The target is a NAC domain-containing protein from Leersia perrieri.

Target sequence: MSEFVFDRVPPKDTENLIHHADLYGGEPNDLAGMFAPVERCDNGDRFFFTSCKQHNESERKAGDGTWVRLSNMEVKNDEGVKVGETQSFRFKKDGMYTEWLMEEHHCAVQQAVASEEEPVICRMYML

Starting minibinder: MEELEKVYNLNGVKVRVVAEIDDEGDEVTITLFPQLKDKDEEEEEALRITIPKAEASEETIYKIMPLAALLVVQRLFQRRRRR

Modelled complex:
């Protein structure tokens, strides 16, 4: 099944829970033991609403490892103005990349605050 | 019941986002409806998000709505991909 995952929103009494938790406060193996993945998902998708203090960096520290940025995709409105972006990461620990992946979704308009923290929604999953 | 509604335009896709706050329940439900075509389109629910009401101030809800819309749009463009 190489189709989309998110178009499989279950009936409304089944949930796609976004966890309000600090994705950067633990390593993905530990987070996976604490937070349930979306049901019927092959990649063990977990979604987090969290605050990112490292949004100006190419890496995100987590425990004894690091999310290393792989790519960045811009999102634009009808006027061609950037209104958001999605950054992709792979977790690296002990000098070796793991099978854990993360997507970090940013809304450029609302998080252009002078604050150090930026709200993001993240997808954490395995290859 | 209280509702908050916004429409976001992201990479040429309009996403209608509805947050429903049940005064008697413990949850806020955010439902996302991307528009598939401009004309004869029928809105279909692409994603439903549930948040505990204790964690869902109005400020938090308004931060989540555009981020969830981005999530939906980006995953639409990533299906089948291509890139």
């Amino acid at each position: 099944m190489s189709e989309f995952v998110f178009d499989r929103v279950p009936p409304k009494d089944t949930e796609n829970l976004i966890h309000h938790a600090d994705l950067y406060g633990g390593e993905p193996n530990d987070l996976a033991g604490m937070f349930a993945p979306v049901e019927r998902c092959d990649n063990g998708d977990r979604f987090f609403f969290t605050s990112c203090k490292q949004h100006n960096e190419s890496e995100r520290k987590a425990g004894d490892g690091t999310w290393v940025r792989l790519s960045n995709m811009e999102v634009k409105n009808d006027e061609g103005v950037k209104v958001g972006e999605t950054q992709s990461f792979r977790f690296k620990k002990d000098g070796m990349y793991t099978e854990w992946l993360m997507e970090e979704h940013h809304c450029a308009v609302q998080q252009a605050v002078a604050s150090e923290e930026e709200p993001v929604i993240c997808r954490m999953y395995m290859l | 019941m209280e509702e908050l509604e916004k429409v976001y335009n992201l990479n040429g896709v309009k996403v209608r986002v509805v947050a429903e706050i049940d005064d008697e329940g413990d949850e806020v439900t955010i439902t996302l409806f991307p528009q598939l075509k401009d004309k004869d389109e029928e809105e279909e629910e692409a994603l439903r998000i549930t948040i505990p009401k204790a964690e869902a101030s109005e400020e938090t809800i308004y931060k989540i709505m555009p981020l969830a819309a981005l999530l939906v749009v980006q995953r639409l463009f990533q299906r089948r991909r291509r890139r």

All structures and binding outcomes described here are computed predictions, not experimental measurements.

## Step 1: L67T/R75L

The L67T/R75L variant is predicted to bind worse than the starting design, which remains the parent. Leu67, on the binder's helix, nestles among target Phe49, His106, Cys107, Pro119, Val120 and Ile121, whereas binder Arg75 only grazes target Asp45. The variant cannot be placed reliably on the target. A small, polar threonine probably suits this largely hydrophobic patch poorly, although either substitution could be responsible.

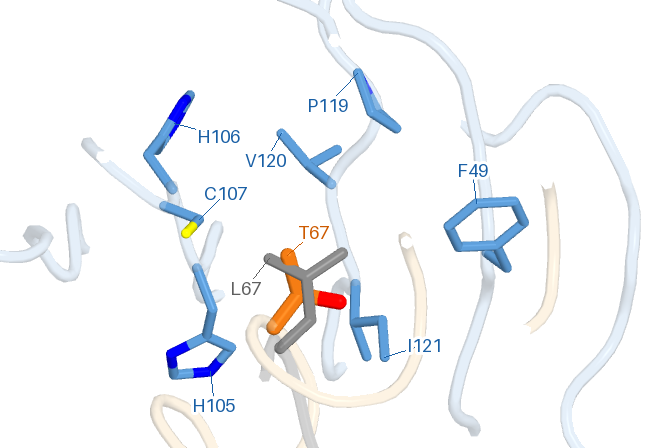
L67T beside target Phe49, Cys107 and Ile121, with the old side chain gray, the new one orange and target residues blue. The close-ups each come from a single predicted structure, whose polar contacts are dashed; some don't hold up in repeat predictions, and the text doesn't count them.

## Step 2: Q35Y/R48H

With Q35Y/R48H, predicted affinity rises sharply, and the variant becomes the parent. Binder position 35, on strand 3, makes no lasting target contact before or after. On strand 4, Arg48 brushes target Asn16, while His48 brushes target Arg8 and Pro10. Elsewhere, binder Lys63 gains packing against target Gln110, and binder Gln78 a hydrogen bond to target Arg123. The benefit may therefore be indirect.

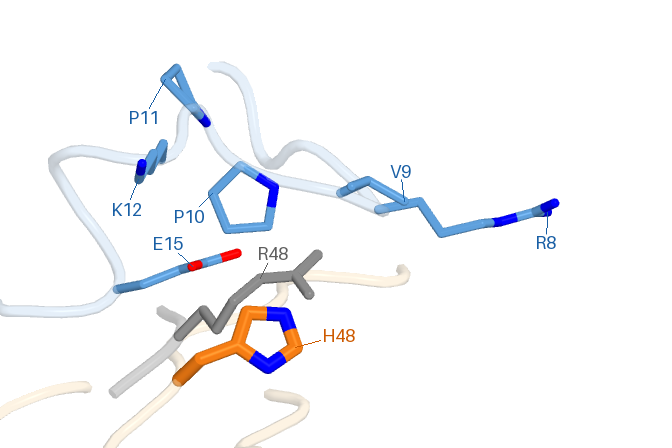
R48H near target Arg8, Pro10 and Glu15.

## Step 3: E43Q/Y62F/R79M

E43Q/Y62F/R79M is predicted to be strongly deleterious and is discarded. In the parent, loop residue Glu43 and helix residue Arg79 have no persistent target partner, and Tyr62 only skims target Gln110. The variant nevertheless has no convincing binding mode, a result these sparse contacts do not explain.

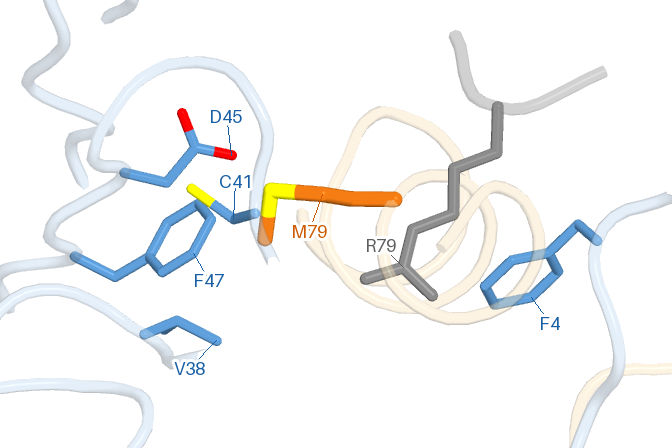
R79M overlaid on the parent's pose, near target Phe4, Asp45 and Phe47.

## Step 4: K37H/A46I

K37H/A46I gives a poorer predicted binder, so the parent stands. Both sites lie in binder loops. Lys37 forms a salt bridge with target Asp78 that the shorter, mostly neutral histidine loses, while Ile46 adds only a glancing contact with target Val9. Binder Gln74 gains a hydrogen bond to target Thr86, but binder Gln78 loses its bond to target Arg123. The missing salt bridge is one plausible cause.

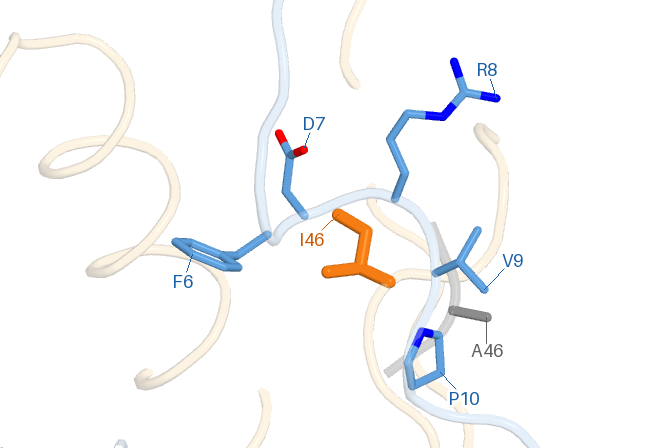
A46I near target Asp7, Arg8 and Val9, with the parent overlaid on the new pose.

## Step 5: G12H/P66G

The pair G12H/P66G is predicted to destabilize the complex greatly and is not kept. In the parent, loop residue Gly12 lightly touches target Asp78, and helix residue Pro66 rests against target Cys107. No dependable complex emerges for the variant. Glycine at 66 offers no side chain for packing and may loosen the helix, while histidine at 12 may strain the loop.

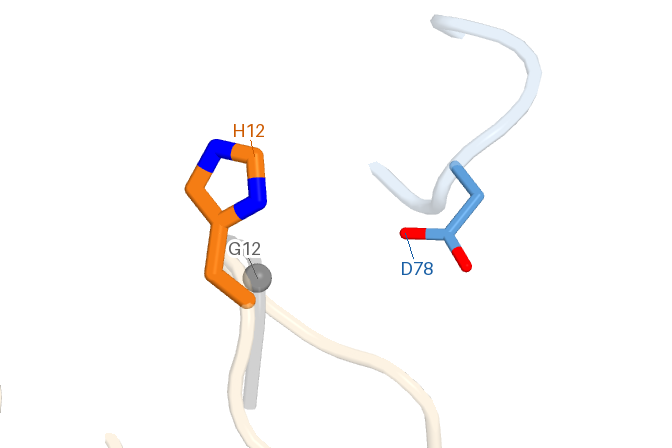
G12H overlaid on the parent's pose, beside target Asp78.

## Step 6: E44K/R79Q

Predicted affinity falls steeply with E44K/R79Q, and the parent is retained. The binder's loop residue Glu44 grazes target Arg8, but neither new side chain engages the target consistently. Binder Lys63, Leu70 and Gln78 lose their respective contacts with target Gln110, Gly84 and Arg123. Placing a positive charge near an arginine may contribute, though it is not tested alone.

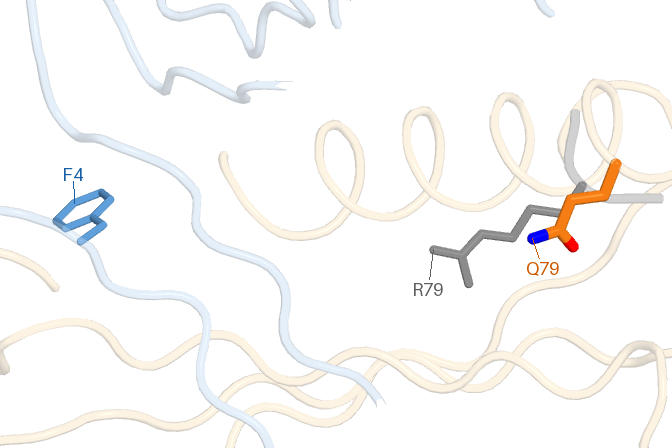
R79Q and target Phe4.

## Step 7: E45R/L71F/R83K

E45R/L71F/R83K is predicted to bind far worse and is set aside. Leu71, on the binder's helix, fits against target Phe47, His105 and Ile121, whereas binder loop residues Glu45 and Arg83 have no stable contacts there. The variant's placement is uncertain. A rigid phenyl ring may be too bulky for the space that leucine fills.

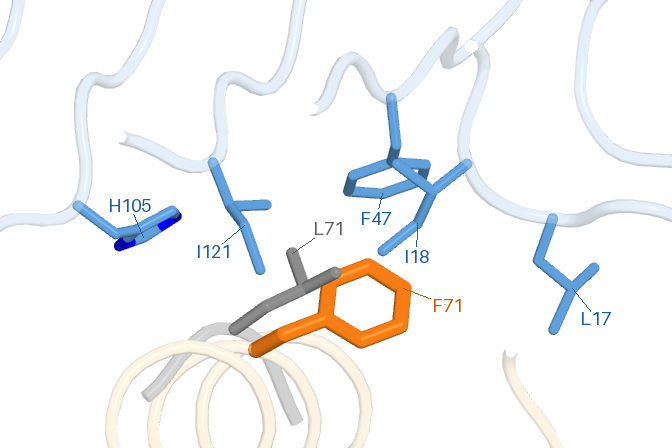
L71F among target Phe47, His105 and Ile121.

## Step 8: E43V/H48I/R83K

The E43V/H48I/R83K variant is a much poorer predicted binder and is dropped. On binder strand 4, Ile48 lies against target Val9, replacing histidine's light contacts with target Arg8 and Pro10. Binder loop positions 43 and 83 remain unengaged, and binder Leu70 separates from target Gly84. The contacts do not account for so large a decline, but they show that new hydrophobic packing is no guarantee of improvement.

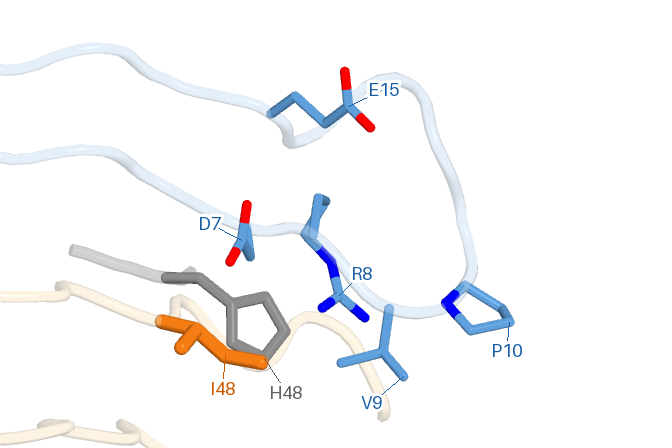
H48I beside target Arg8, Val9 and Pro10.

## Step 9: L67E/L71N

L67E/L71N is predicted to destabilize the complex severely, leaving the parent in place. These leucines sit a turn apart on the binder's helix and together cover a patch that includes target Phe47, Phe49, Val120 and Ile121. Without them, no credible bound arrangement is found. Burying a carboxylate and an amide means stripping away their water, a cost this nonpolar surface probably cannot repay.

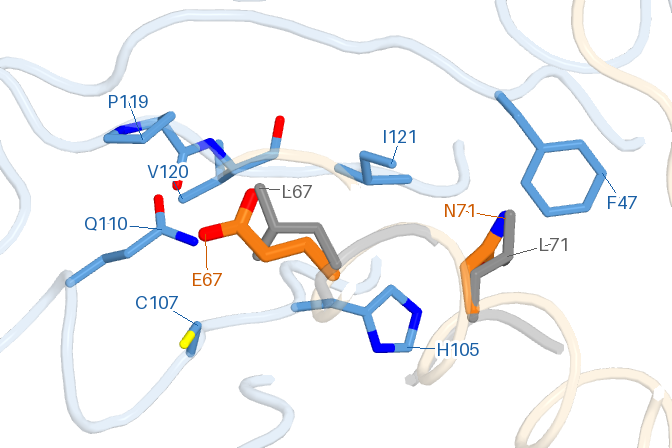
L67E/L71N overlaid on the parent's pose, against target Phe47, His105, Cys107 and Ile121.

## Step 10: E44D/L47Y/L67R

With E44D/L47Y/L67R, predicted affinity falls far below the parent's, and the variant is rejected. Binder Glu44, in a loop, and Leu47, on strand 4, only brush target Arg8 and Thr14, respectively, whereas binder Leu67 is extensively packed. The variant has no well-defined pose. Threonine, glutamate and arginine at 67 all accompany losses, suggesting that the site needs a hydrophobic residue, although none is tested alone.

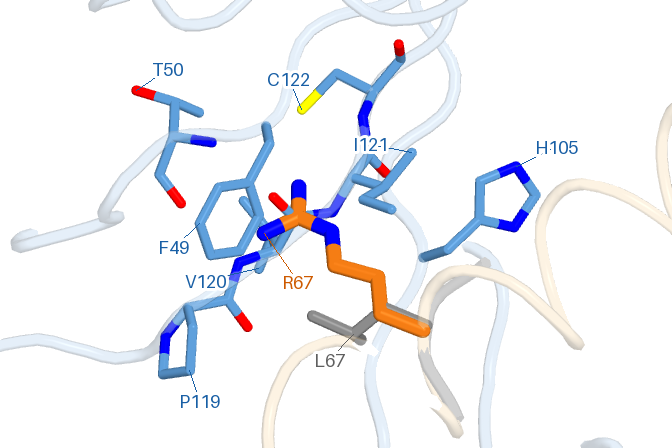
L67R overlaid on the parent's pose, near target Phe49, Pro119 and Ile121.

## Step 11: E20I/L47F

E20I/L47F is predicted to bind better and becomes the parent. Binder position 20, on strand 2, stays unengaged. Where Leu47 merely skimmed target Thr14, the new phenylalanine packs against target Asn16, Ile18 and Phe47.

The binder shifts: its Ala46 and His48 gain backbone hydrogen bonds with target Asn16, and its Asn11 bonds to the backbone of target Glu74. In exchange, binder Leu67 leaves target Phe49 and Pro119, and binder Leu70 leaves target Gly84. The larger ring plausibly anchors strand 4 where it can pair with the target's backbone.

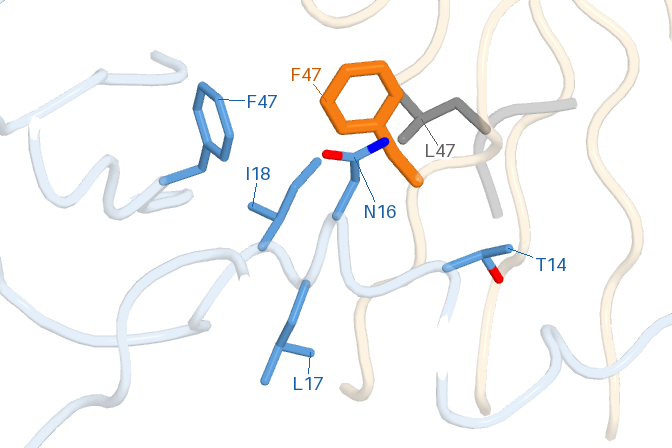
L47F beside target Asn16, Ile18 and Phe47.

## Step 12: F33Y/P66L/Q78E

F33Y/P66L/Q78E is predicted to stabilize the complex and is carried forward as the parent. On binder strand 3, Tyr33 rests on target Pro10, where phenylalanine had no regular contact. On the helix, Leu66 preserves proline's packing against target Cys107. Binder Gln78 donated or accepted hydrogen bonds with target Glu103 and Arg123; glutamate instead forms a salt bridge with the arginine, at the price of a like charge near target Glu103.

Binder Ile51 and Pro52 also gain contacts with target Phe49 and His20, respectively, and binder Lys63 trades target Pro119 for Cys107. Any of the three substitutions may contribute.

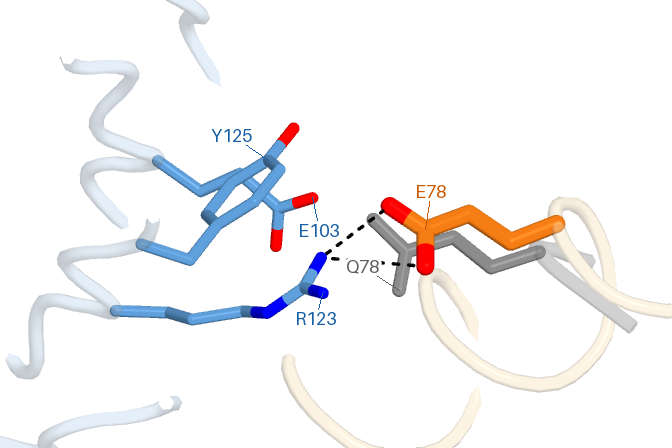
Q78E with target Glu103, Arg123 and Tyr125.

## Step 13: T31Y/R75L

T31Y/R75L is predicted to be deleterious and is not adopted. On binder strand 3, Tyr31 exchanges threonine's faint contact with target Glu15 for packing against target Pro10. On the helix, Leu75 presses against target Phe47, which arginine only grazed. The pose shifts, however. Despite some gains elsewhere, binder Phe47 loses target Asn16 and Phe47, and binder His48 loses its backbone pairing with target Asn16. Leu75 may compete with the binder's own phenylalanine for the same target ring.

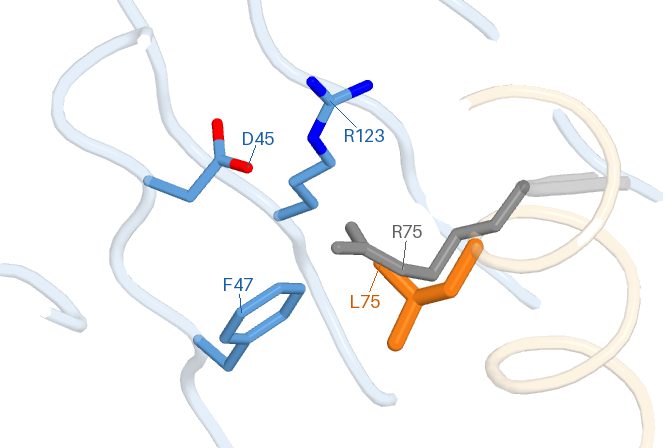
R75L near target Asp45, Phe47 and Arg123.

## Step 14: T31I/L70I

T31I/L70I is predicted to be neutral, so the parent is unchanged. Binder Ile31 gives up the marginal contact with target Glu15. On the helix, Ile70 retains leucine's packing against target Val75 and His105 but not Gly84. This site appears to tolerate a differently branched hydrophobic side chain.

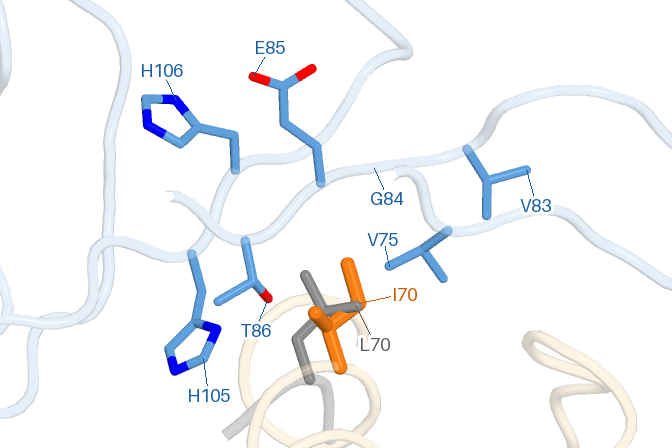
L70I among target Val75, Gly84 and His105.

## Step 15: T31Y/L70M/R75L

Predicted affinity falls with T31Y/L70M/R75L, and the parent stays. Binder Tyr31 now only brushes target Thr14, while Met70 contacts target Val75, His105 and, in place of Gly84, His106. Binder Leu75 again settles on target Phe47. The pose shifts, and binder Phe47 and His48 lose the same contacts as in step 13, pointing to the shared substitutions more than to methionine.

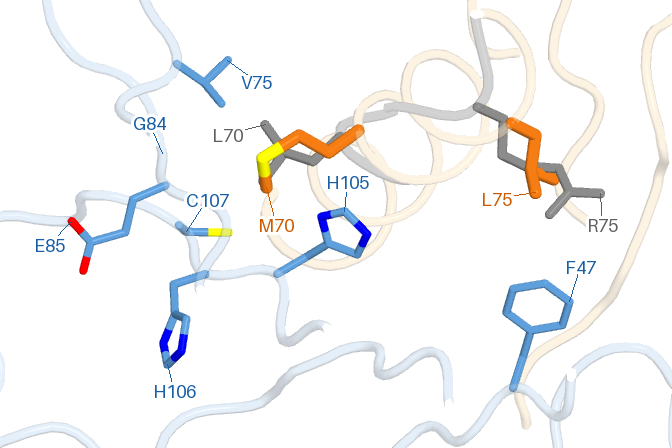
L70M/R75L with target Phe47, Val75, His105 and His106.

## Step 16: K39G/L70M

K39G/L70M leaves predicted affinity about the same and is not taken forward. Binder loop position 39 has no lasting target contact as either residue. Met70 keeps the packing against target Val75 and Gly84 but not His105, and binder Phe77 parts from target Met73. Flexible, nonpolar methionine seems an adequate replacement for leucine here.

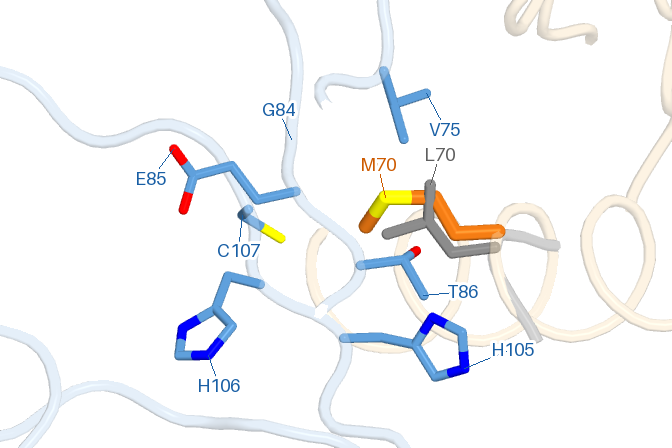
L70M beside target Val75, Gly84 and His105.

## Step 17: R75L/R82K

R75L/R82K is predicted to bind much worse, and the parent is kept. Binder Leu75 packs against target Phe47 and Arg123, while binder loop position 82 remains unengaged. The binder shifts and picks up other contacts, but its Phe47 loses target Asn16, and its His48 loses backbone pairing with target Asn16 and Ile18. Because R82K is conservative, R75L is the likelier cause. Every variant of this parent that carries it disrupts the pairing of strand 4.

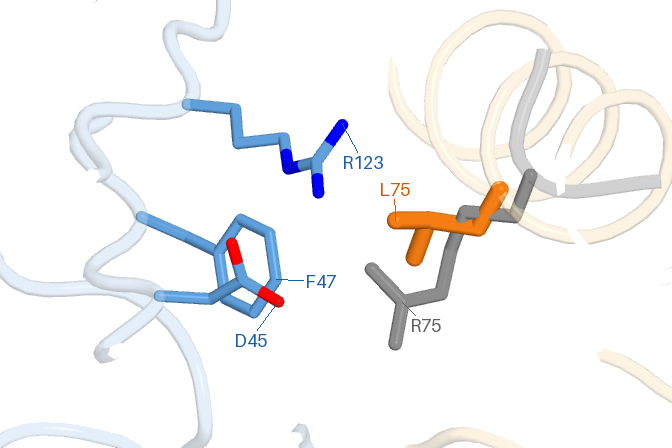
R75L with target Asp45, Phe47 and Arg123.

## What the target wants from a binder

The best design is that of step 12, which carries E20I/F33Y/Q35Y/L47F/R48H/P66L/Q78E. It is predicted to bind far better than the starting design, with a confidently modelled interface.

Final sequence: MEELEKVYNLNGVKVRVVAIIDDEGDEVTITLYPYLKDKDEEEEEAFHITIPKAEASEETIYKIMLLAALLVVQRLFERRRRR

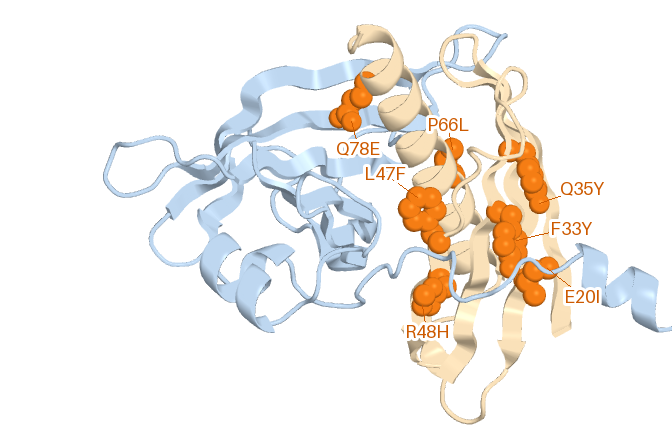
The final complex, with the target pale blue, the binder pale orange and side chains that differ from the start as orange spheres.

The predictions favor a binder helix with an aliphatic face laid on the target's strands. Leu67 covers target His105 to Cys107, Val120 and Ile121; Leu71 meets target Phe47 and His105; and Leu66 rests on target Cys107. Position 70, against target Val75, accepts leucine, isoleucine or methionine. Farther along, position 78 suits a polar partner for target Arg123, glutamate in the best design.

They also favor pairing binder strand 4 with the backbone of target Asn16 and Ile18. Binder His48 supplies these hydrogen bonds, flanked by an aromatic Phe47 and by Ile49 and Ile51, which cover target Phe49. At the margins, binder Asn11 bonds to the backbone of target Glu74 and Lys76, and binder Tyr33 meets target Pro10.

The predictions disfavor polar or charged residues at binder position 67, asparagine or phenylalanine at 71, glycine at 66, isoleucine at 48 and leucine at 75, though each is inferred from combined substitutions. Added hydrophobic contact appears to be a poor trade when it costs backbone pairing with the target.